Side-chain swaps in a nanobody against UDP-N-acetylglucosamine kinase

The target is UDP-N-acetylglucosamine kinase from Domibacillus.

Target sequence: MDINGLTALFSKKEQHTYLVAIDGGGGAGKSTLARALQQSLSSGAVIVHADDFYALSSRRSSEIGGGWDLKRLEEQVLKPLSQNKPARYERYDWETDQLAEAHDVPAGGFVIVEGCYTMVRPLLPYYHFKIWVESPEELRLERGIERDGEEKRHLWEELWMPAEKVYMREQNPTDSADIVVSGTGGDDLTILSARN

Starting nanobody, numbered sequentially like the target: EVQLVESGGGLVQAGGSLRLSCAASGRSFSSYDMGWFRQAPGKERTFVARIMWNGGSTYYADSVKGRFTISRDNAKNTVYLQMNSLKPEDTAIYYCAADAGYKSQPGGSYWGQGTQVTVSS

Predicted structure:
């Protein structure tokens, strides 16, 4: 299946916002898929990155997804868009550990919400289509170290990937996905599973 | 885990200087982004300065640029805040913070107990 085959599964109504989730472990290939979908859909498709929704460092917790401000993602993005209203969200700036400028997202088009923990159970009802990107653990670690540097290996191995395993075990996000896509492929998408 | 202990606060006249220190204990100090935040009475905690783990890039709140300098000494597991040309509005509890996050994910965050800085006019 290629990217056009994937987008053919979308059932968007004219002038209604269509929310697509892309979740998967760190290093799985989520960002690459999100950009390919955006390019395939239309110039009006918007990507909202979970990276803009890190929790302020003073407000992070050990709960599943507790390093992200998932409530802000829900309130500023998912709720208004699910009601077919435009969204306006504040970007987390990791350089200053503060909320920075606001971004506007128009209603009525495709909106791709991409990042780790975007498919936690409380957020699932907002999405019209849900994609899980799967890649082998060793490949995800290799990609993560390449991106973050060797100094961060201990965080990948001891904190981030173990937390993702807890999420996967306790909430089974792959079972909630409409489609599971391999993050290891080239130009063609490899479908690992699809919901009827 | 990381424990952070601030020191060097005190009373100083406007125009004066103070140097805050934050001693870290625990693993992997060199992998943390370090920062200083402050909380004035009745206000929320606000950003002051941050120094990144990977090459020491620094960032400052507009209200302190040119007056405050953040630095770190990874050999001593210590971060510093040199505060010059102090103003009464700099009066606050100053907190040291460590952030293990980076490009890929937010990390654990750790906070000290704070040290009082009072700038008299």
């Amino acid at each position: 299946m290629d990217i056009n085959g994937l987008t053919a599964l979308f059932s968007k109504k004219e002038q209604h916002t269509y929310l697509v989730a892309i979740d998967g472990g760190g290093g799985a290939g989520k960002s690459t898929l999100a950009r390919a979908l955006q390019q395939s859909l239309s110039s009006g498709a918007v990507i909202v990155h979970a990276d803009d929704f890190y929790a302020l460092s003073s407000r992070r917790s050990s709960e599943i997804g507790g390093g992200w401000d998932l409530k802000r993602l829900e309130e500023q993005v998912l709720k208004p868009l699910s009601q077919n209203k435009p969204a306006r969200y504040e970007r987390y700036d990791w350089e200053t550990d503060q909320l920075a400028e606001a971004h506007d997202v128009p209603a009525g088009g495709f909106v791709i919400v991409e990042g780790c923990y975007t498919m936690v159970r409380p957020l699932l009802p907002y999405y019209h289509f849900k994609i899980w990107v799967e890649s082998p653990e060793e490949l995800r670690l290799e990609r993560g170290i390449e991106r973050d540097g060797e100094e961060k290996r201990h965080l990948w191995e001891e904190l981030w990937m173990p937390a993702e395993k807890v999420y996967m075990r306790e909430q089974n996000p792959t079972d909630s996905a409409d489609i599971v896509v391999s993050g290891t492929g080239g130009d063609d998408l490899t479908i690992l599973s699809a919901r009827n | 885990e990381v424990q952070l202990v601030e020191s060097g606060g005190g009373l100083v006249q406007a125009g004066g200087s103070l140097r805050l220190s934050c001693a870290a204990s625990g693993r992997s100090f060199s992998s943390y982004d370090m920062g200083w935040f402050r909380q004035a009475p009745g206000k929320e905690r606000t950003f002051v300065a941050r120094i990144m783990w990977n090459g020491g890039s620094t960032y400052y709140a507009d209200s302190v640029k040119g007056r405050f300098t953040i630095s770190r000494d990874n050999a001593k597991n210590t971060v510093y805040l040199q505060m010059n040309s102090l103003k009464p509005e700099d009066t606050a509890i100053y907190y040291c913070a460590a952030d293990a996050g980076y490009k890929s994910q937010p990390g654990g965050s750790y906070w000290g107990q704070g040290t009082q800085v009072t700038v008299s006019s």

Every structure and binding outcome described here is a computational prediction, not a measurement.

Design 1 combines p.Arg50Tyr in CDR2 with p.Lys103Glu in CDR3, and its predicted binding is much weaker than that of the starting nanobody. Arg50 originally hydrogen-bonds to the backbone of target Trp94 and forms a salt bridge with target Asp97, while the backbone of Lys103 bonds to target Tyr54. The variant has no reliable docking position. Removing positive charge near an acidic surface may be responsible, and neither swap is kept.

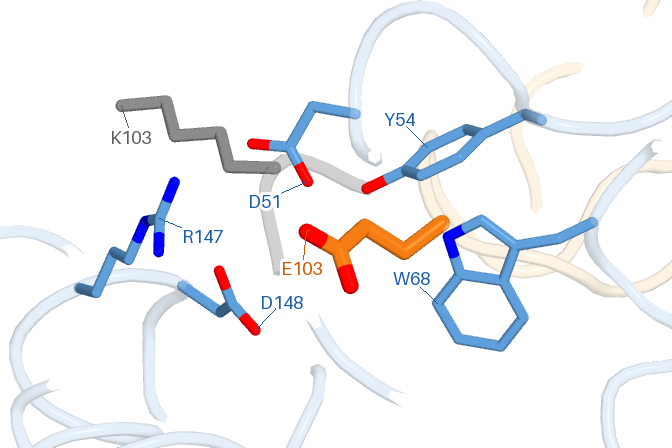
The p.Lys103Glu swap, overlaid on the earlier pose, with the old side chain gray, the new one orange and target residues including Tyr54, Arg147 and Asp148 blue. Throughout, dashed lines are the polar contacts of just the one model drawn; the text follows the consensus of the predictions, so the two can differ.

Design 2 pairs p.Ser31Arg in CDR1 with p.Arg50Asp and is expected to be a much weaker binder than the start. The backbone of Ser31 normally bonds to target Lys152, but the variant cannot be placed with confidence. Asp50 may repel target Asp97, and Arg31 may sit poorly beside the lysine. Both are dropped.

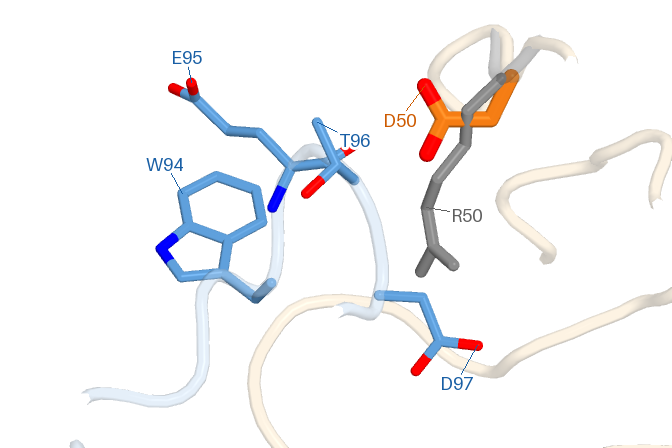
The p.Arg50Asp swap, overlaid on the earlier pose, near target Trp94, Glu95 and Asp97.

Design 3 introduces p.Tyr102Ser and p.Gln105His in CDR3, and predicted binding is stronger. Ser102 gives up the tyrosine's contact with target Trp94, hydrogen-bonds to target Asp148 and still touches Lys152. His105 loses the glutamine's bond to target Glu164 but stays against Trp68 and Trp160, which may suit a flat ring. Binder Asp33 also gains a salt bridge to target Lys152. The swaps share the credit, and this becomes the best design so far.

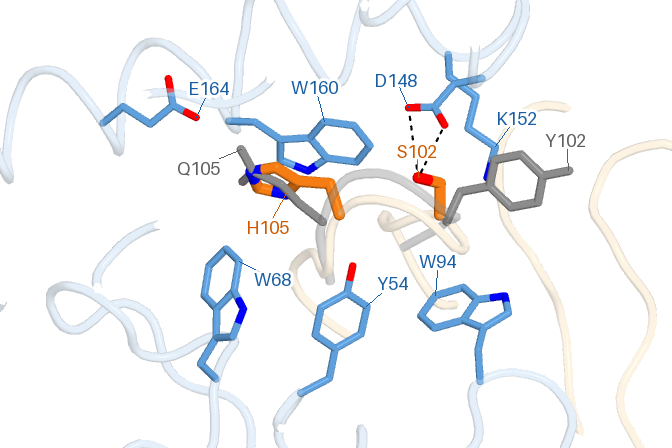
The p.Gln105His and p.Tyr102Ser swaps among target Trp68, Trp94, Asp148, Lys152 and Trp160.

Design 4 adds p.Ser28Thr and p.Ser31Thr in CDR1 and p.Ser104Gly in CDR3, with predicted binding about unchanged. Both threonines lose the serines' hydrogen bonds to target His154, although Thr31 now rests on target Glu151. Gly104 keeps a backbone bond to target Tyr54 but cannot bond to Asp148 as the serine does. These serine hydroxyls appear dispensable here, and design 3 stands.

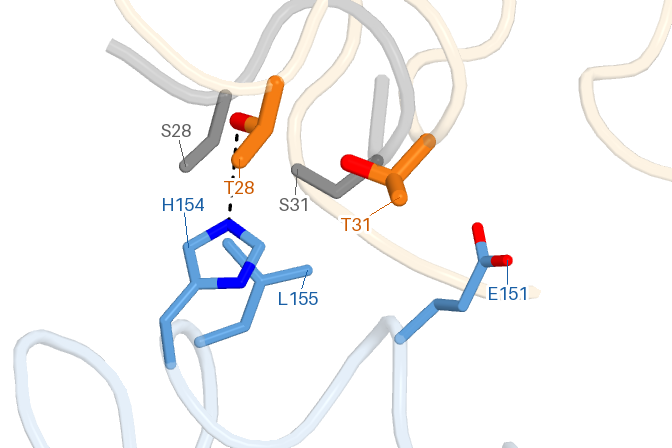
The p.Ser31Thr and p.Ser28Thr swaps beside target Glu151, His154 and Leu155.

Design 5 makes the single swap p.His105Arg, which is expected to hurt. Arginine retains the contacts with target Tyr54, Trp68 and Trp160 and adds a salt bridge to Glu164. The contacts do not explain the decline, though burying a long, charged side chain among aromatic rings may carry a cost. Histidine stays.

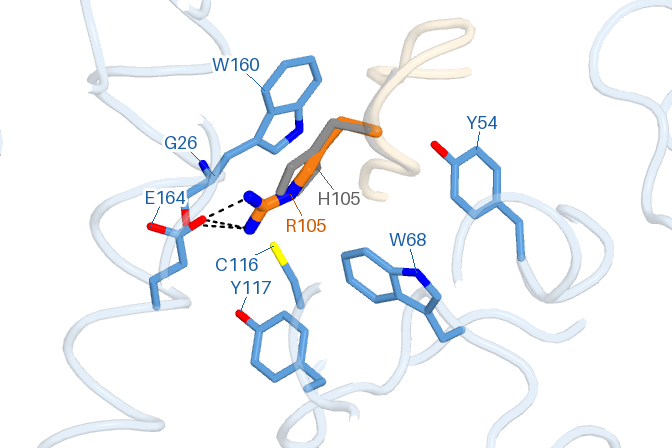
The p.His105Arg swap among target Tyr54, Trp68, Trp160 and Glu164.

Design 6 tests p.Ser109Val in CDR3 and is expected to be a stronger binder than design 3. Valine forfeits the serine's hydrogen bond to the backbone of target Ser57 but still leans on that residue, and binder Ser104 gains contact with target Arg147. A branched, nonpolar side chain seems to fit this loop better than a hydroxyl. This is now the best design so far.

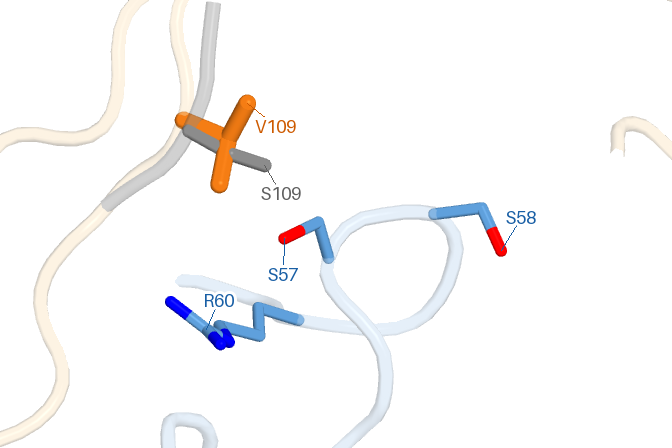
The p.Ser109Val swap next to target Ser57, Ser58 and Arg60.

Design 7 combines p.Arg50Ile, p.Asp99Glu and p.Ser102Leu, and predicted binding is much weaker. In design 6, Arg50 engages target Trp94, CDR3 residue Asp99 pairs with target Arg60, and Ser102 bonds to target Asp148. The variant yields no dependable complex, so the cause is uncertain, but loss of Arg50 is shared with designs 1 and 2. All three swaps are discarded.

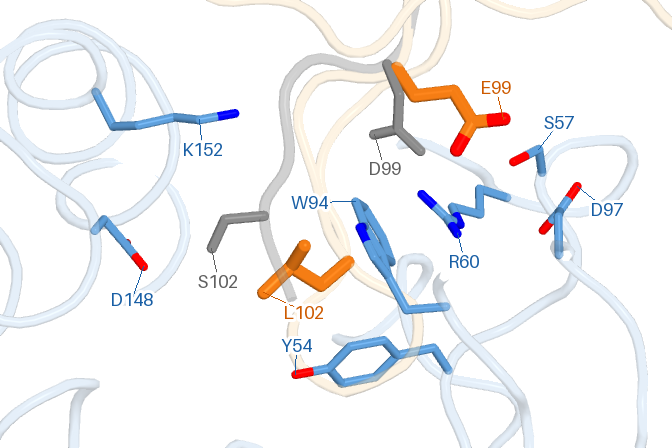
The p.Ser102Leu and p.Asp99Glu swaps, overlaid on the earlier pose, near target Arg60, Trp94 and Asp148.

Design 8 applies p.His105Arg to design 6, and predicted binding is essentially the same. Arginine again lies against target Trp68 and Trp160 and forms a salt bridge with Glu164. The extra charge pair brings no evident benefit, and histidine is retained.

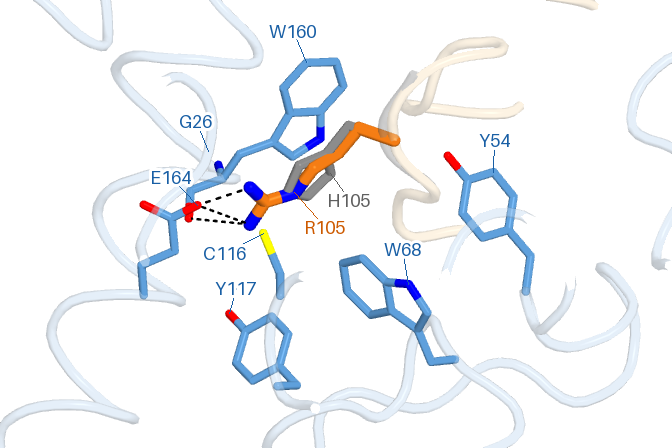
The p.His105Arg swap with target Trp68, Trp160 and Glu164.

Design 9 carries p.Trp53Tyr in CDR2 and is expected to bind about as well as design 6. Like tryptophan, tyrosine rests against target Glu151 and Lys152, and it adds a hydrogen bond to the backbone of Asp148. Either ring seems able to cover these long side chains. The swap is not adopted.

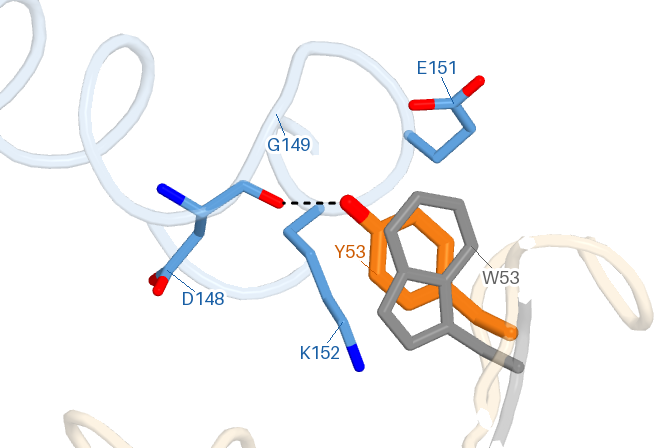
The p.Trp53Tyr swap beside target Asp148, Glu151 and Lys152.

Design 10 joins p.Asp33Leu in CDR1 with p.Val109Thr, a pair expected to hurt considerably. Leu33 replaces a hydrogen bond to target Trp94 with nonpolar contact, while binder Arg50 and Asp99 lose their packing against that tryptophan. Thr109 trades valine's packing on target Ser57 for a bond to its backbone. Either change could be responsible, and design 6 remains the best design so far.

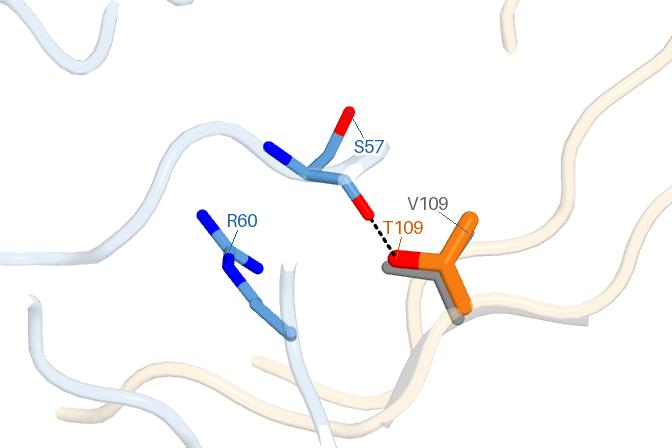
The p.Val109Thr swap near target Ser57 and Arg60.

Design 11 brings together p.Met52Ile in CDR2, p.Ser102Tyr and p.Lys103Arg, and is expected to be a stronger binder. Position 52 shifts its contact from target Trp94 to Glu95. Tyr102 gives up the serine's bond to target Asp148 but lies against Trp94, Asp148, Lys152 and Trp160. Arg103 loses the lysine's salt bridge to target Glu95, stays on Trp94 and reaches Arg147. Broader packing may explain the gain, though no swap is isolated. All three carry forward.

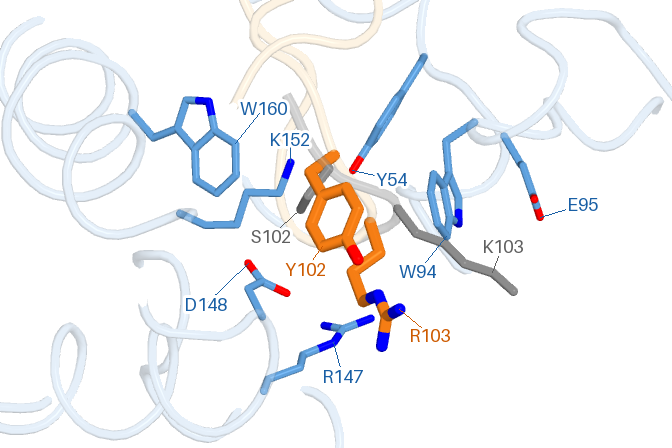
The p.Ser102Tyr and p.Lys103Arg swaps among target Trp94, Glu95, Arg147, Lys152 and Trp160.

Design 12 makes p.His105Arg in design 11, and predicted binding is much weaker. Arginine forms its salt bridge with target Glu164, but the backbones of binder residues 105 and 102 both lose their bonds to target Tyr54. The longer side chain may displace CDR3 in this setting, so its effect appears to depend on its neighbors. Design 11 stands.

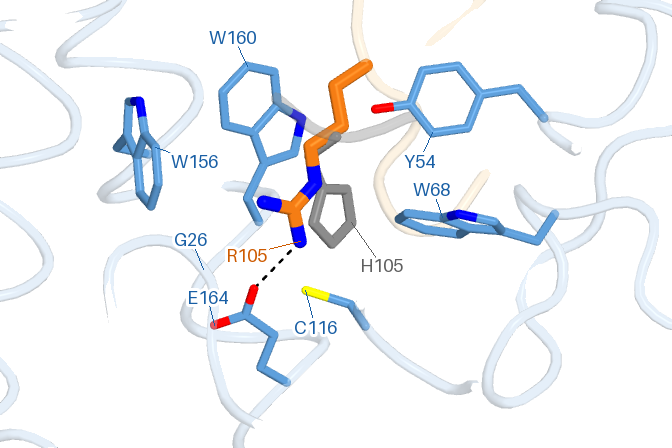
The p.His105Arg swap near target Tyr54, Trp68, Trp160 and Glu164.

Design 13 combines p.Ser104Glu with p.Val109Ser and is expected to be a much weaker binder. Glu104 exchanges the serine's bond to target Asp148 for salt bridges with Lys30 and Arg147, while binder His105 loses contact with target Trp68. Ser109 bonds to the backbone of target Ser57 in place of valine's packing. The glutamate may distort the loop, but the serine also undoes the favorable swap of design 6. Neither is kept.

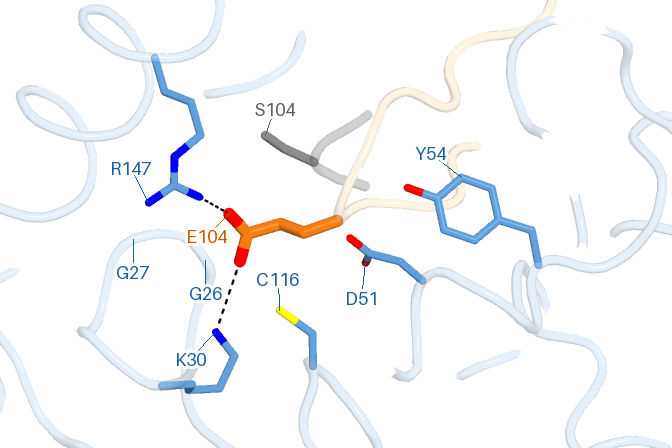
The p.Ser104Glu swap near target Gly26, Lys30 and Arg147.

Design 14 applies p.Trp53Tyr and p.Tyr102Ser to design 11, and together they are expected to help. Tyr53 preserves the contacts with target Glu151 and Lys152. Ser102 sheds the tyrosine's broad packing and bonds to target Trp94 through its own backbone. As in design 3, binder Asp33 gains a salt bridge to target Lys152, perhaps because serine leaves room for it. Although p.Trp53Tyr alone makes little difference in design 9, its share here is unknown. This becomes the best design so far.

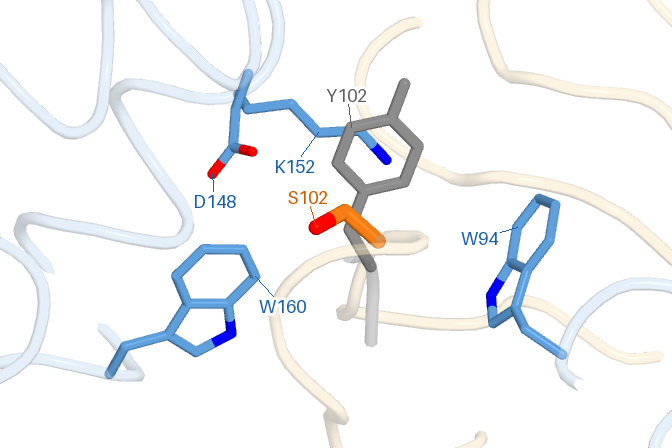
The p.Tyr102Ser swap among target Trp94, Asp148, Lys152 and Trp160.

Design 15 introduces p.Ser102Asn, p.Ser104Thr and p.Pro106Glu in CDR3, and predicted binding is much weaker. In design 14, the serines make backbone bonds to target Trp94 and Tyr54, and Pro106 nestles against target Tyr54, Gly67 and Trp68. No trustworthy arrangement emerges for the variant. Replacing a rigid, nonpolar ring with a charged side chain is a plausible cause, though not an isolated one, and the swaps are dropped.

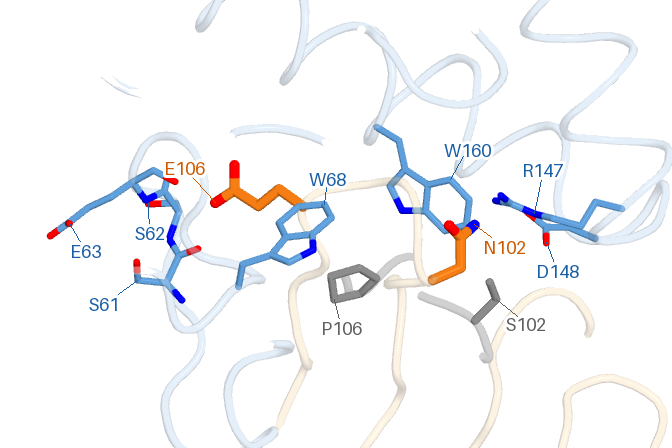
The p.Pro106Glu and p.Ser102Asn swaps, overlaid on the earlier pose, near target Trp68, Asp148 and Trp160.

Design 14 is the best overall, with a confidently modelled interface and much stronger predicted binding than the start. It carries p.Met52Ile, p.Trp53Tyr, p.Tyr102Ser, p.Lys103Arg, p.Gln105His and p.Ser109Val.

Its sequence: EVQLVESGGGLVQAGGSLRLSCAASGRSFSSYDMGWFRQAPGKERTFVARIIYNGGSTYYADSVKGRFTISRDNAKNTVYLQMNSLKPEDTAIYYCAADAGSRSHPGGVYWGQGTQVTVSS

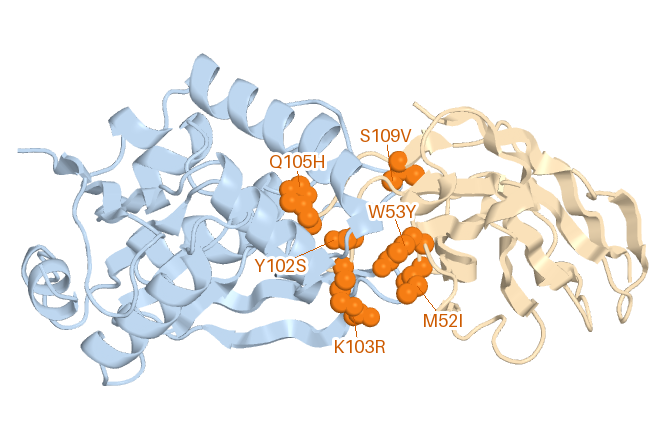
The whole final complex, with the target pale blue, the binder pale orange and side chains that differ from the start as orange spheres.

The predictions favor a CDR3 whose backbone at positions 103 to 105 bonds to target Tyr54, with His105 against target Trp68 and Trp160 and Pro106 against Tyr54 and Trp68. They favor nonpolar valine at 109 beside target Ser57, a small residue at 104, and a basic one at 103 near target Trp94 and Glu95. Position 102 accepts serine or tyrosine depending on its neighbors, and position 53 takes either tyrosine or tryptophan over target Glu151 and Lys152. The favored designs all retain Arg50, which bonds to target Trp94, along with Asp33 and Asp99, which end up paired with target Lys152 and Arg60.

The predictions argue against arginine at 105, which never helps despite its salt bridge, and against serine or threonine in place of Val109. Replacing Arg50 or placing glutamate at 103, 104 or 106 also appears risky, although those swaps are only tested alongside others. On this target, an added hydrogen bond or salt bridge does not by itself imply stronger predicted binding.